The site on this bacterial protein-tyrosine-phosphatase posed a problem of mixed chemistry. Built largely of loops, it placed acidic and basic side chains among aromatic rings and methionines, so an antibody Fv had to cover nonpolar surface while accommodating charges of both signs. All structures and changes in binding described here came from calculation, with none measured in the laboratory.

Target sequence: MAGTSDRPRHFLFVCGRNRWRSPTAEAIFAGRGGLLTMSAGLSPDAEVPIDADLVSWADRIFVMERSQLRKLKRQFGALLAERRVVSLDIPDRYRFMEPALVDQLERKMRPFLR

Starting Fv: VH: EVQLVQSGAEVKKPGESLKISCKGSGYTFTADSIGWVRQMPGKGLEWMGMILPNSGKSYYSEKFKVQVTISADKSISTAYLQWSSLKASDTAMYYCARQDKFLGDALKYWGQGTLVTVSS VL: DIVMTQTPLSLSVTPGQPASISCRSSQSLLDSQGVTYLHWYLQKPGQSPQLLIYEVSNRLSGVPDRFSGSGSGTDFTLKISRVEAEDVGVYYCMQNIKRPRTFGQGTKVEIK

This is the structural model for those sequences.
Amino acid sequence: MAGTSDRPRHFLFVCGRNRWRSPTAEAIFAGRGGLLTMSAGLSPDAEVPIDADLVSWADRIFVMERSQLRKLKRQFGALLAERRVVSLDIPDRYRFMEPALVDQLERKMRPFLR
Amino acid sequence: EVQLVQSGAEVKKPGESLKISCKGSGYTFTADSIGWVRQMPGKGLEWMGMILPNSGKSYYSEKFKVQVTISADKSISTAYLQWSSLKASDTAMYYCARQDKFLGDALKYWGQGTLVTVSS
Amino acid sequence: DIVMTQTPLSLSVTPGQPASISCRSSQSLLDSQGVTYLHWYLQKPGQSPQLLIYEVSNRLSGVPDRFSGSGSGTDFTLKISRVEAEDVGVYYCMQNIKRPRTFGQGTKVEIK
Repeated sequence: MAGTSDRPRHFLFVCGRNRWRSPTAEAIFAGRGGLLTMSAGLSPDAEVPIDADLVSWADRIFVMERSQLRKLKRQFGALLAERRVVSLDIPDRYRFMEPALVDQLERKMRPFLR
Repeated sequence: EVQLVQSGAEVKKPGESLKISCKGSGYTFTADSIGWVRQMPGKGLEWMGMILPNSGKSYYSEKFKVQVTISADKSISTAYLQWSSLKASDTAMYYCARQDKFLGDALKYWGQGTLVTVSS
Repeated sequence: DIVMTQTPLSLSVTPGQPASISCRSSQSLLDSQGVTYLHWYLQKPGQSPQLLIYEVSNRLSGVPDRFSGSGSGTDFTLKISRVEAEDVGVYYCMQNIKRPRTFGQGTKVEIK
């Protein structure tokens, strides 16, 4: 069995305040297929404010809305590559671990869990 | 069951260092932040700051930012609060507490407290 | 910092009578999605604080229904419909919409 695929992939989930969408994603994907997950928010009022250390830690960054993708690129520009950041297009209307949110996250993340 | 167990009471002199601990069990330690709350004798509760165990990042109330250090060792599910130079005004009960995301990040779980007495 | 102001600071209540505790915040605790980040704690004598009510009005499992919370924006109330001996202690409101989290000064409830 090849050992090079055993390295943990670092996924960072980002939303506005880091209260519902991104913490849900962090929680449900933690430990799957060698993932290590974290979450953060772009708002100064976020539970975990995103910073350069978290951006540098991530192999892949998933935002919930395209406006958040644009804001992230403006704030961290050169630290980001286009293919490192993906928008999941999940609207800001869900609470933590709400079943409809979990279902959307599962569907939209499927291509990246390999 | 979820438990937060703190280190025992301390009697210290001004100028001494101190590190007290809060060990979590019965949950995934890295799932939520750990906060520290001070209660001076006969006084109310004061939020001091918190740590995010996954990243090791700490956030402080401005009042406490230069007075204490909050840290964690996630390999042993333990958060720490430490002073490099204690003052008599640091005499207080210190609680660790953990939020619950299902409850609006309210502090659902509390340690038993660590009494720190600083006197000359 | 968001200042949380409780009134009264002390209550002496005849057993079986109601009690009411006010908490006012210096800023709105309501976020853009209609969630209000206001929580109530009780510290019984000699014990750690314990969560009673989260997000204004939601009783934690095991909290008697004689406890109720209400309010919006900056003004909040905790009511105990019939105070019992086990309800003595200091009650605190707390906000976590912004860092740092802040508590009210506490309201001591005693039986007379």

Antibody residues are marked HC (heavy chain) or LC (light chain) and numbered sequentially along each chain. Unmarked residues belong to the target.

## Design 1: HC S55Y

HC S55Y, in CDR-H2, gave a large predicted gain over the starting Fv and became the baseline. Serine had rested against M38 alone. Tyrosine kept that contact, reached L54 and formed a hydrogen bond with D51. Its ring and hydroxyl probably suited a patch where nonpolar side chains bordered a carboxylate.

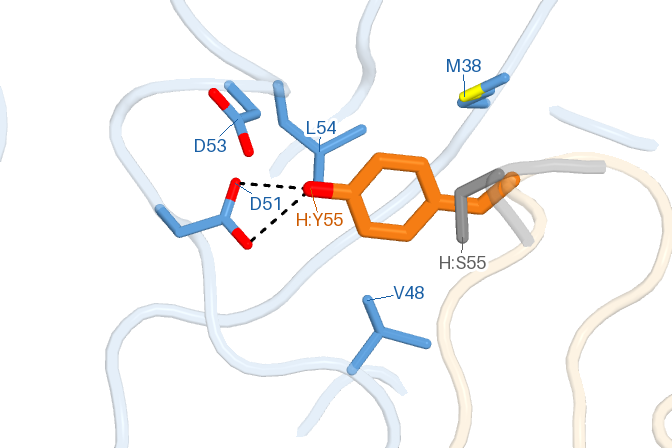
HC S55Y is shown with M38, V48, D51, D53 and L54, with the old side chain gray, the new one orange and target residues blue. Here and below, any dashes link polar atoms that lie close in one sampled model; a bond that most other predictions lack is treated as absent in the text.

## Design 2: HC Y55T and LC Q33D

Predicted affinity fell sharply with HC Y55T and LC Q33D, and neither was kept. Threonine retained only M38, while the aspartate in CDR-L1 hydrogen-bonded to W20 in place of D92. The Fv also shifted, and HC N54 lost its hydrogen bond to the T37 backbone. Removing the ring plausibly contributed, although the effects could not be separated.

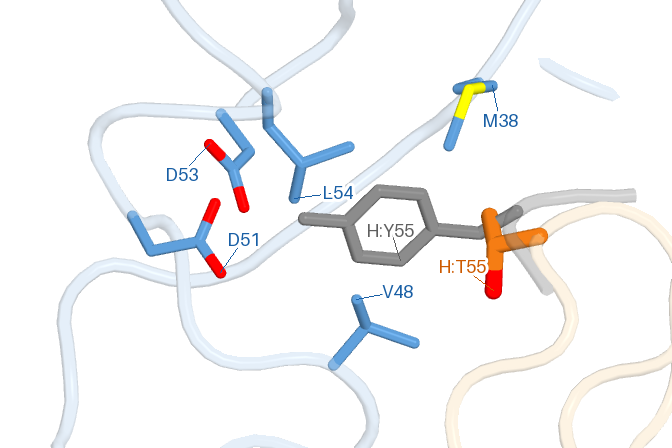
HC Y55T is shown beside target M38, V48, D51, D53 and L54.

## Design 3: HC D105Y and LC V35E

HC D105Y with LC V35E was predicted to be advantageous, and both entered the baseline. The CDR-H3 aspartate had formed a salt bridge with R19 but lay near the like charge of E47. Tyrosine instead hydrogen-bonded to the R19 backbone and lay against R19, W20 and E47.

In CDR-L1, valine's contact with W20 gave way to a salt bridge between glutamate and R95. LC R99 also engaged D45. Relief of repulsion, broader packing or the new ion pair could each have contributed.

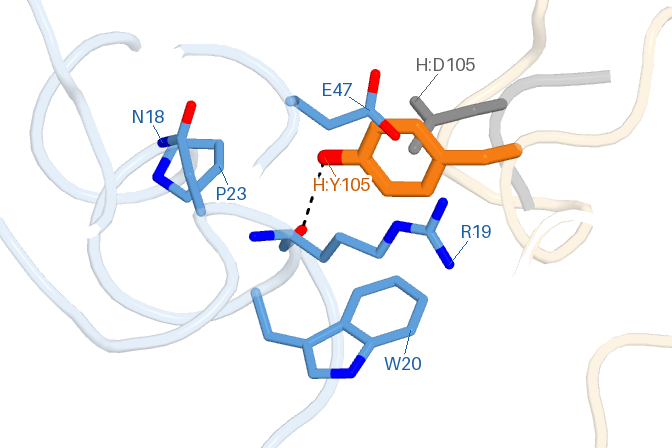
HC D105Y is shown among target N18, R19, W20, P23 and E47.

## Design 4: HC Y105H

The calculation disfavored HC Y105H, so tyrosine stayed. Histidine preserved the backbone hydrogen bond and the contacts with R19 and W20 but no longer met E47, suggesting that reaching this glutamate mattered. Elsewhere, HC N54 lost a hydrogen bond to E26, although LC R101 was relieved of a close approach to the similarly charged R19.

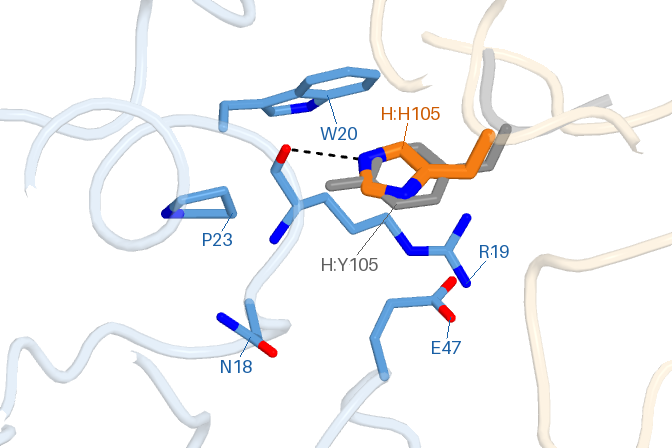
HC Y105H appears with target N18, R19, W20, P23 and E47.

## Design 5: HC Y55S

The reversion HC Y55S brought a predicted loss and was set aside. Tyrosine had covered M38, V48, D51 and L54 and hydrogen-bonded to D51, whereas serine only grazed M38. Contacts of HC N54 with E26 and LC R99 with D45 also diminished. A hydroxyl evidently did little here without the ring's reach and surface.

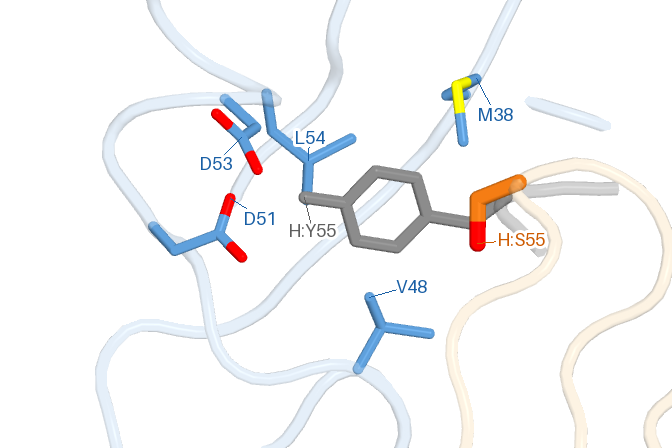
HC Y55S appears beside target M38, V48, D51, D53 and L54.

## Design 6: HC K101Y and HC F102Y

Together, HC K101Y and HC F102Y were predicted to be very damaging, leaving the baseline unchanged. In CDR-H3, lysine had spanned P23 and F96, but its replacement met only F96. HC Y102 contacted F96 and M97 as phenylalanine had. Farther away, HC N54 lost its bond to E26, and LC K98 and LC R99 lost polar interactions with D45. The added bulk may have disturbed the wider fit.

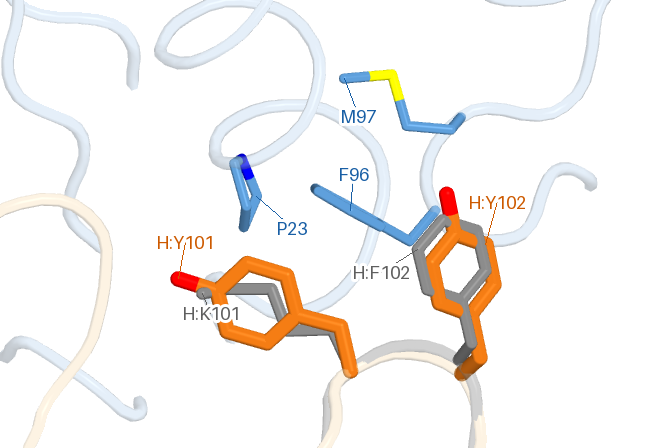
HC K101Y and HC F102Y are shown with target P23, F96 and M97.

## Design 7: HC K57H and LC R99I

Combining HC K57H with LC R99I caused a large predicted loss, and both were dropped. Histidine scarcely reached D51, with which lysine had formed a salt bridge. The CDR-L3 arginine had lain against D45 and P49, hydrogen-bonding to the backbone of A46 and E47 and, through its own backbone, to D45. Isoleucine, shorter and lacking side-chain donors, merely brushed A46. Either mutation could have weakened recognition of this acidic loop.

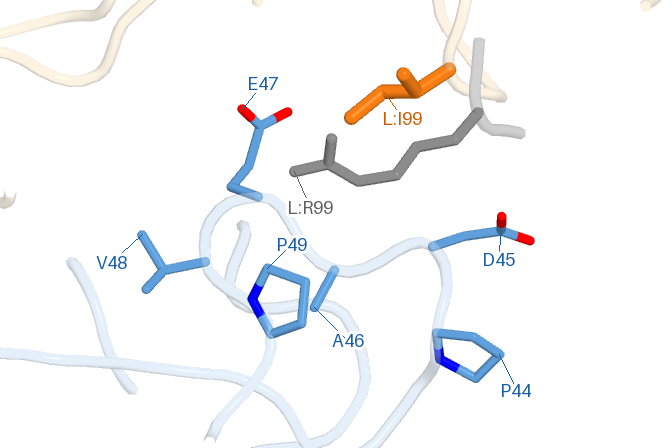
LC R99I is shown along the target loop from P44 to P49.

## Design 8: HC L52N and LC E35V

Predicted affinity rose with HC L52N and LC E35V, and the pair was carried forward. Asparagine in CDR-H2 sat against V48, as leucine had. The restored valine gave up the salt bridge to R95 and made only marginal contact there. These contacts did not explain the gain, but they suggested that this salt bridge was dispensable.

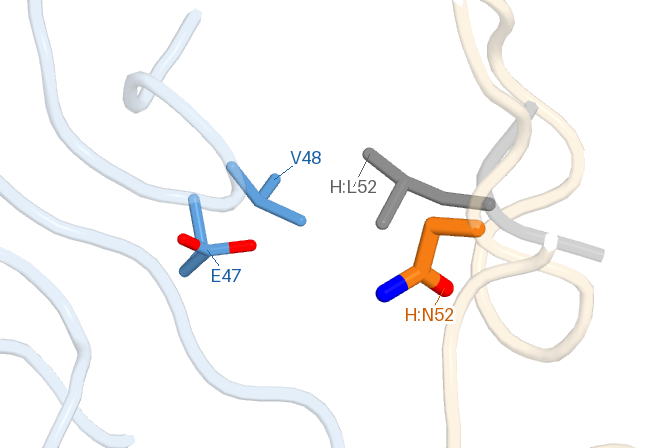
HC L52N is shown next to target E47 and V48.

## Design 9: HC N54S and LC I97Y

HC N54S with LC I97Y was predicted to be tolerated, without displacing the baseline. Serine surrendered asparagine's hydrogen bonds to E26 and the T37 backbone. Tyrosine kept isoleucine's main-chain hydrogen bond to R17 and added packing against that arginine. Meanwhile, LC Y37 gained a hydrogen bond to W20, and LC K98 lost its salt bridge with D45. Gains and losses may have cancelled.

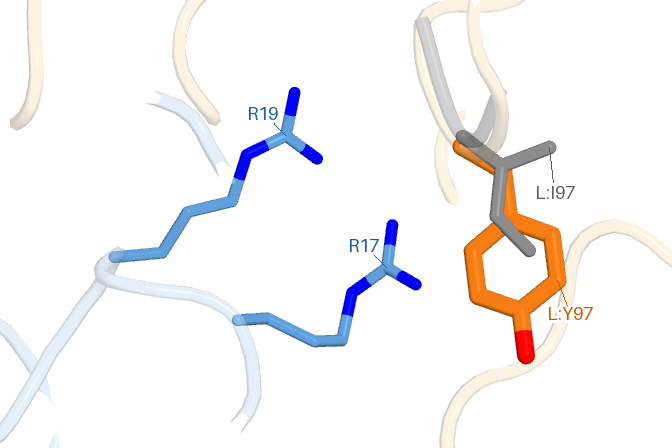
LC I97Y appears with target R17 and R19.

## Design 10: LC Q33F and LC I97E

LC Q33F and LC I97E left predicted affinity about level and were not adopted. Glutamine had contacted D92 and hydrogen-bonded to W20 and the Y94 backbone, whereas phenylalanine spread across W20 and the stretch from D92 to R95. Glutamate kept the main-chain bond to R17 and formed a salt bridge with it, as did LC D31. The lost hydrogen bonds and the cost of desolvating charges may have offset these additions.

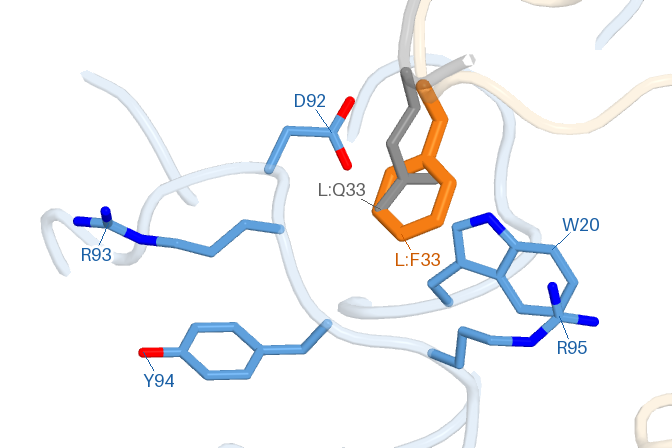
LC Q33F is shown with target W20, D92, R93, Y94 and R95.

## Design 11: HC N52D and LC R99M

The calculation strongly disfavored HC N52D with LC R99M, and the baseline stood. The complex could not be modelled reliably, so the new contacts were unknown. Aspartate introduced negative charge at a position that had faced V48, within the acidic loop, while methionine lacked the arginine donors suited to that loop's backbone. Both mutations plausibly worsened the electrostatic match.

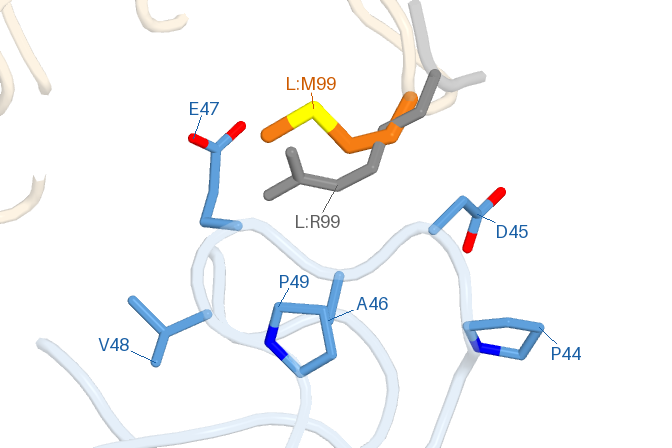
LC R99M is drawn with target residues P44 to P49.

## Design 12: HC F102E and LC Y37W

The pair HC F102E and LC Y37W was neutral in the calculation and was not retained. Phenylalanine had rested on F96 and M97, but glutamate only skimmed F96. Tryptophan contacted R19 and W20 as tyrosine had, and LC Q33 moved a hydrogen bond from the Y94 backbone to D92. Either the phenylalanine contributed little or the larger LC ring compensated.

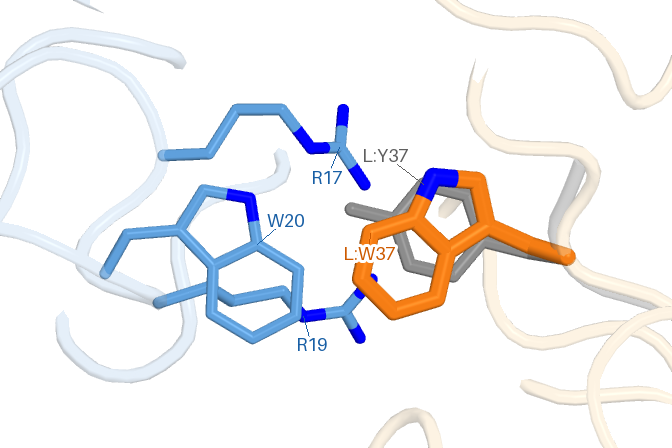
LC Y37W is shown beside target R17, R19 and W20.

## Design 13: LC Y37F

LC Y37F was predicted to be tolerated, though the baseline kept tyrosine. Contact with R19 and W20 persisted without the hydroxyl, while LC Q33 gained a bond to the D92 backbone and LC V35 settled against R95. The aromatic surface, common to all three residues tried here, seemed sufficient.

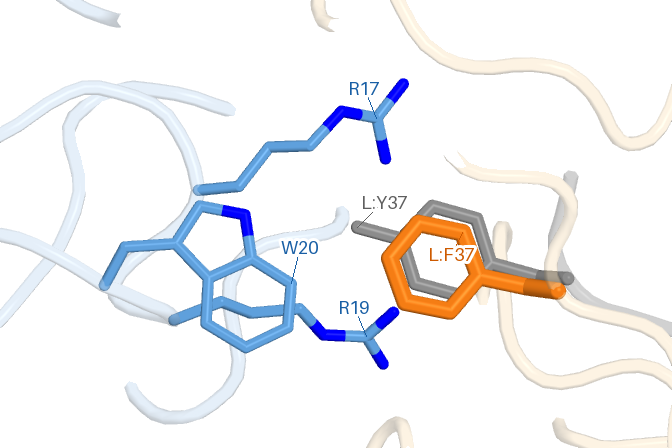
LC Y37F appears beside target R17, R19 and W20.

## Design 14: HC Y105N

Predicted affinity hardly changed with HC Y105N, and tyrosine remained. Asparagine gave up the ring's packing and the bond to the R19 backbone but hydrogen-bonded to E47. A ring was therefore apparently unnecessary. A compatible contact with E47 may have mattered more, since histidine missed this residue and aspartate opposed its charge, although those variants had different backgrounds.

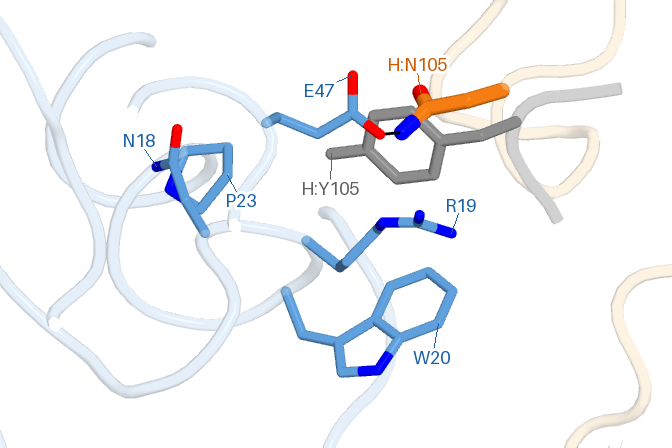
HC Y105N is shown among target N18, R19, W20, P23 and E47.

## The resulting Fv and its site

Design 8 was the best overall, with a large predicted gain over the start. It carried HC L52N, HC S55Y and HC D105Y, with the LC back at its starting sequence.

Final Fv: VH: EVQLVQSGAEVKKPGESLKISCKGSGYTFTADSIGWVRQMPGKGLEWMGMINPNYGKSYYSEKFKVQVTISADKSISTAYLQWSSLKASDTAMYYCARQDKFLGYALKYWGQGTLVTVSS VL: DIVMTQTPLSLSVTPGQPASISCRSSQSLLDSQGVTYLHWYLQKPGQSPQLLIYEVSNRLSGVPDRFSGSGSGTDFTLKISRVEAEDVGVYYCMQNIKRPRTFGQGTKVEIK

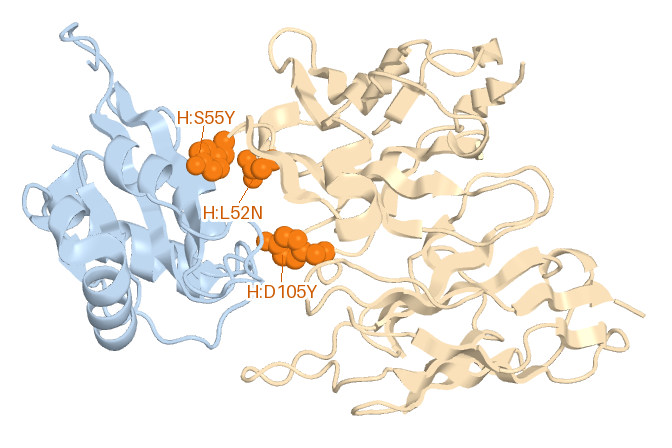
The final complex is shown with the target pale blue, the Fv pale orange and side chains differing from the start as orange spheres.

The predictions most clearly favored HC Y55, whose ring covered the patch around M38 and L54 while bonding to D51. They also favored keeping the long basic side chains of HC K57 and LC R99 along the acidic loop, although these were changed only in paired mutations. HC position 105 appeared to want a neutral side chain able to engage E47, either tyrosine or asparagine. Asparagine was accommodated at HC position 52, and LC position 37 accepted different aromatic rings against R19 and W20.

The calculations argued against small residues at HC position 55, histidine at HC position 105, tyrosines together at HC positions 101 and 102, and combinations that removed positive charge opposite the acidic loop. Additional salt bridges to R17 or R95 offered no consistent predicted advantage.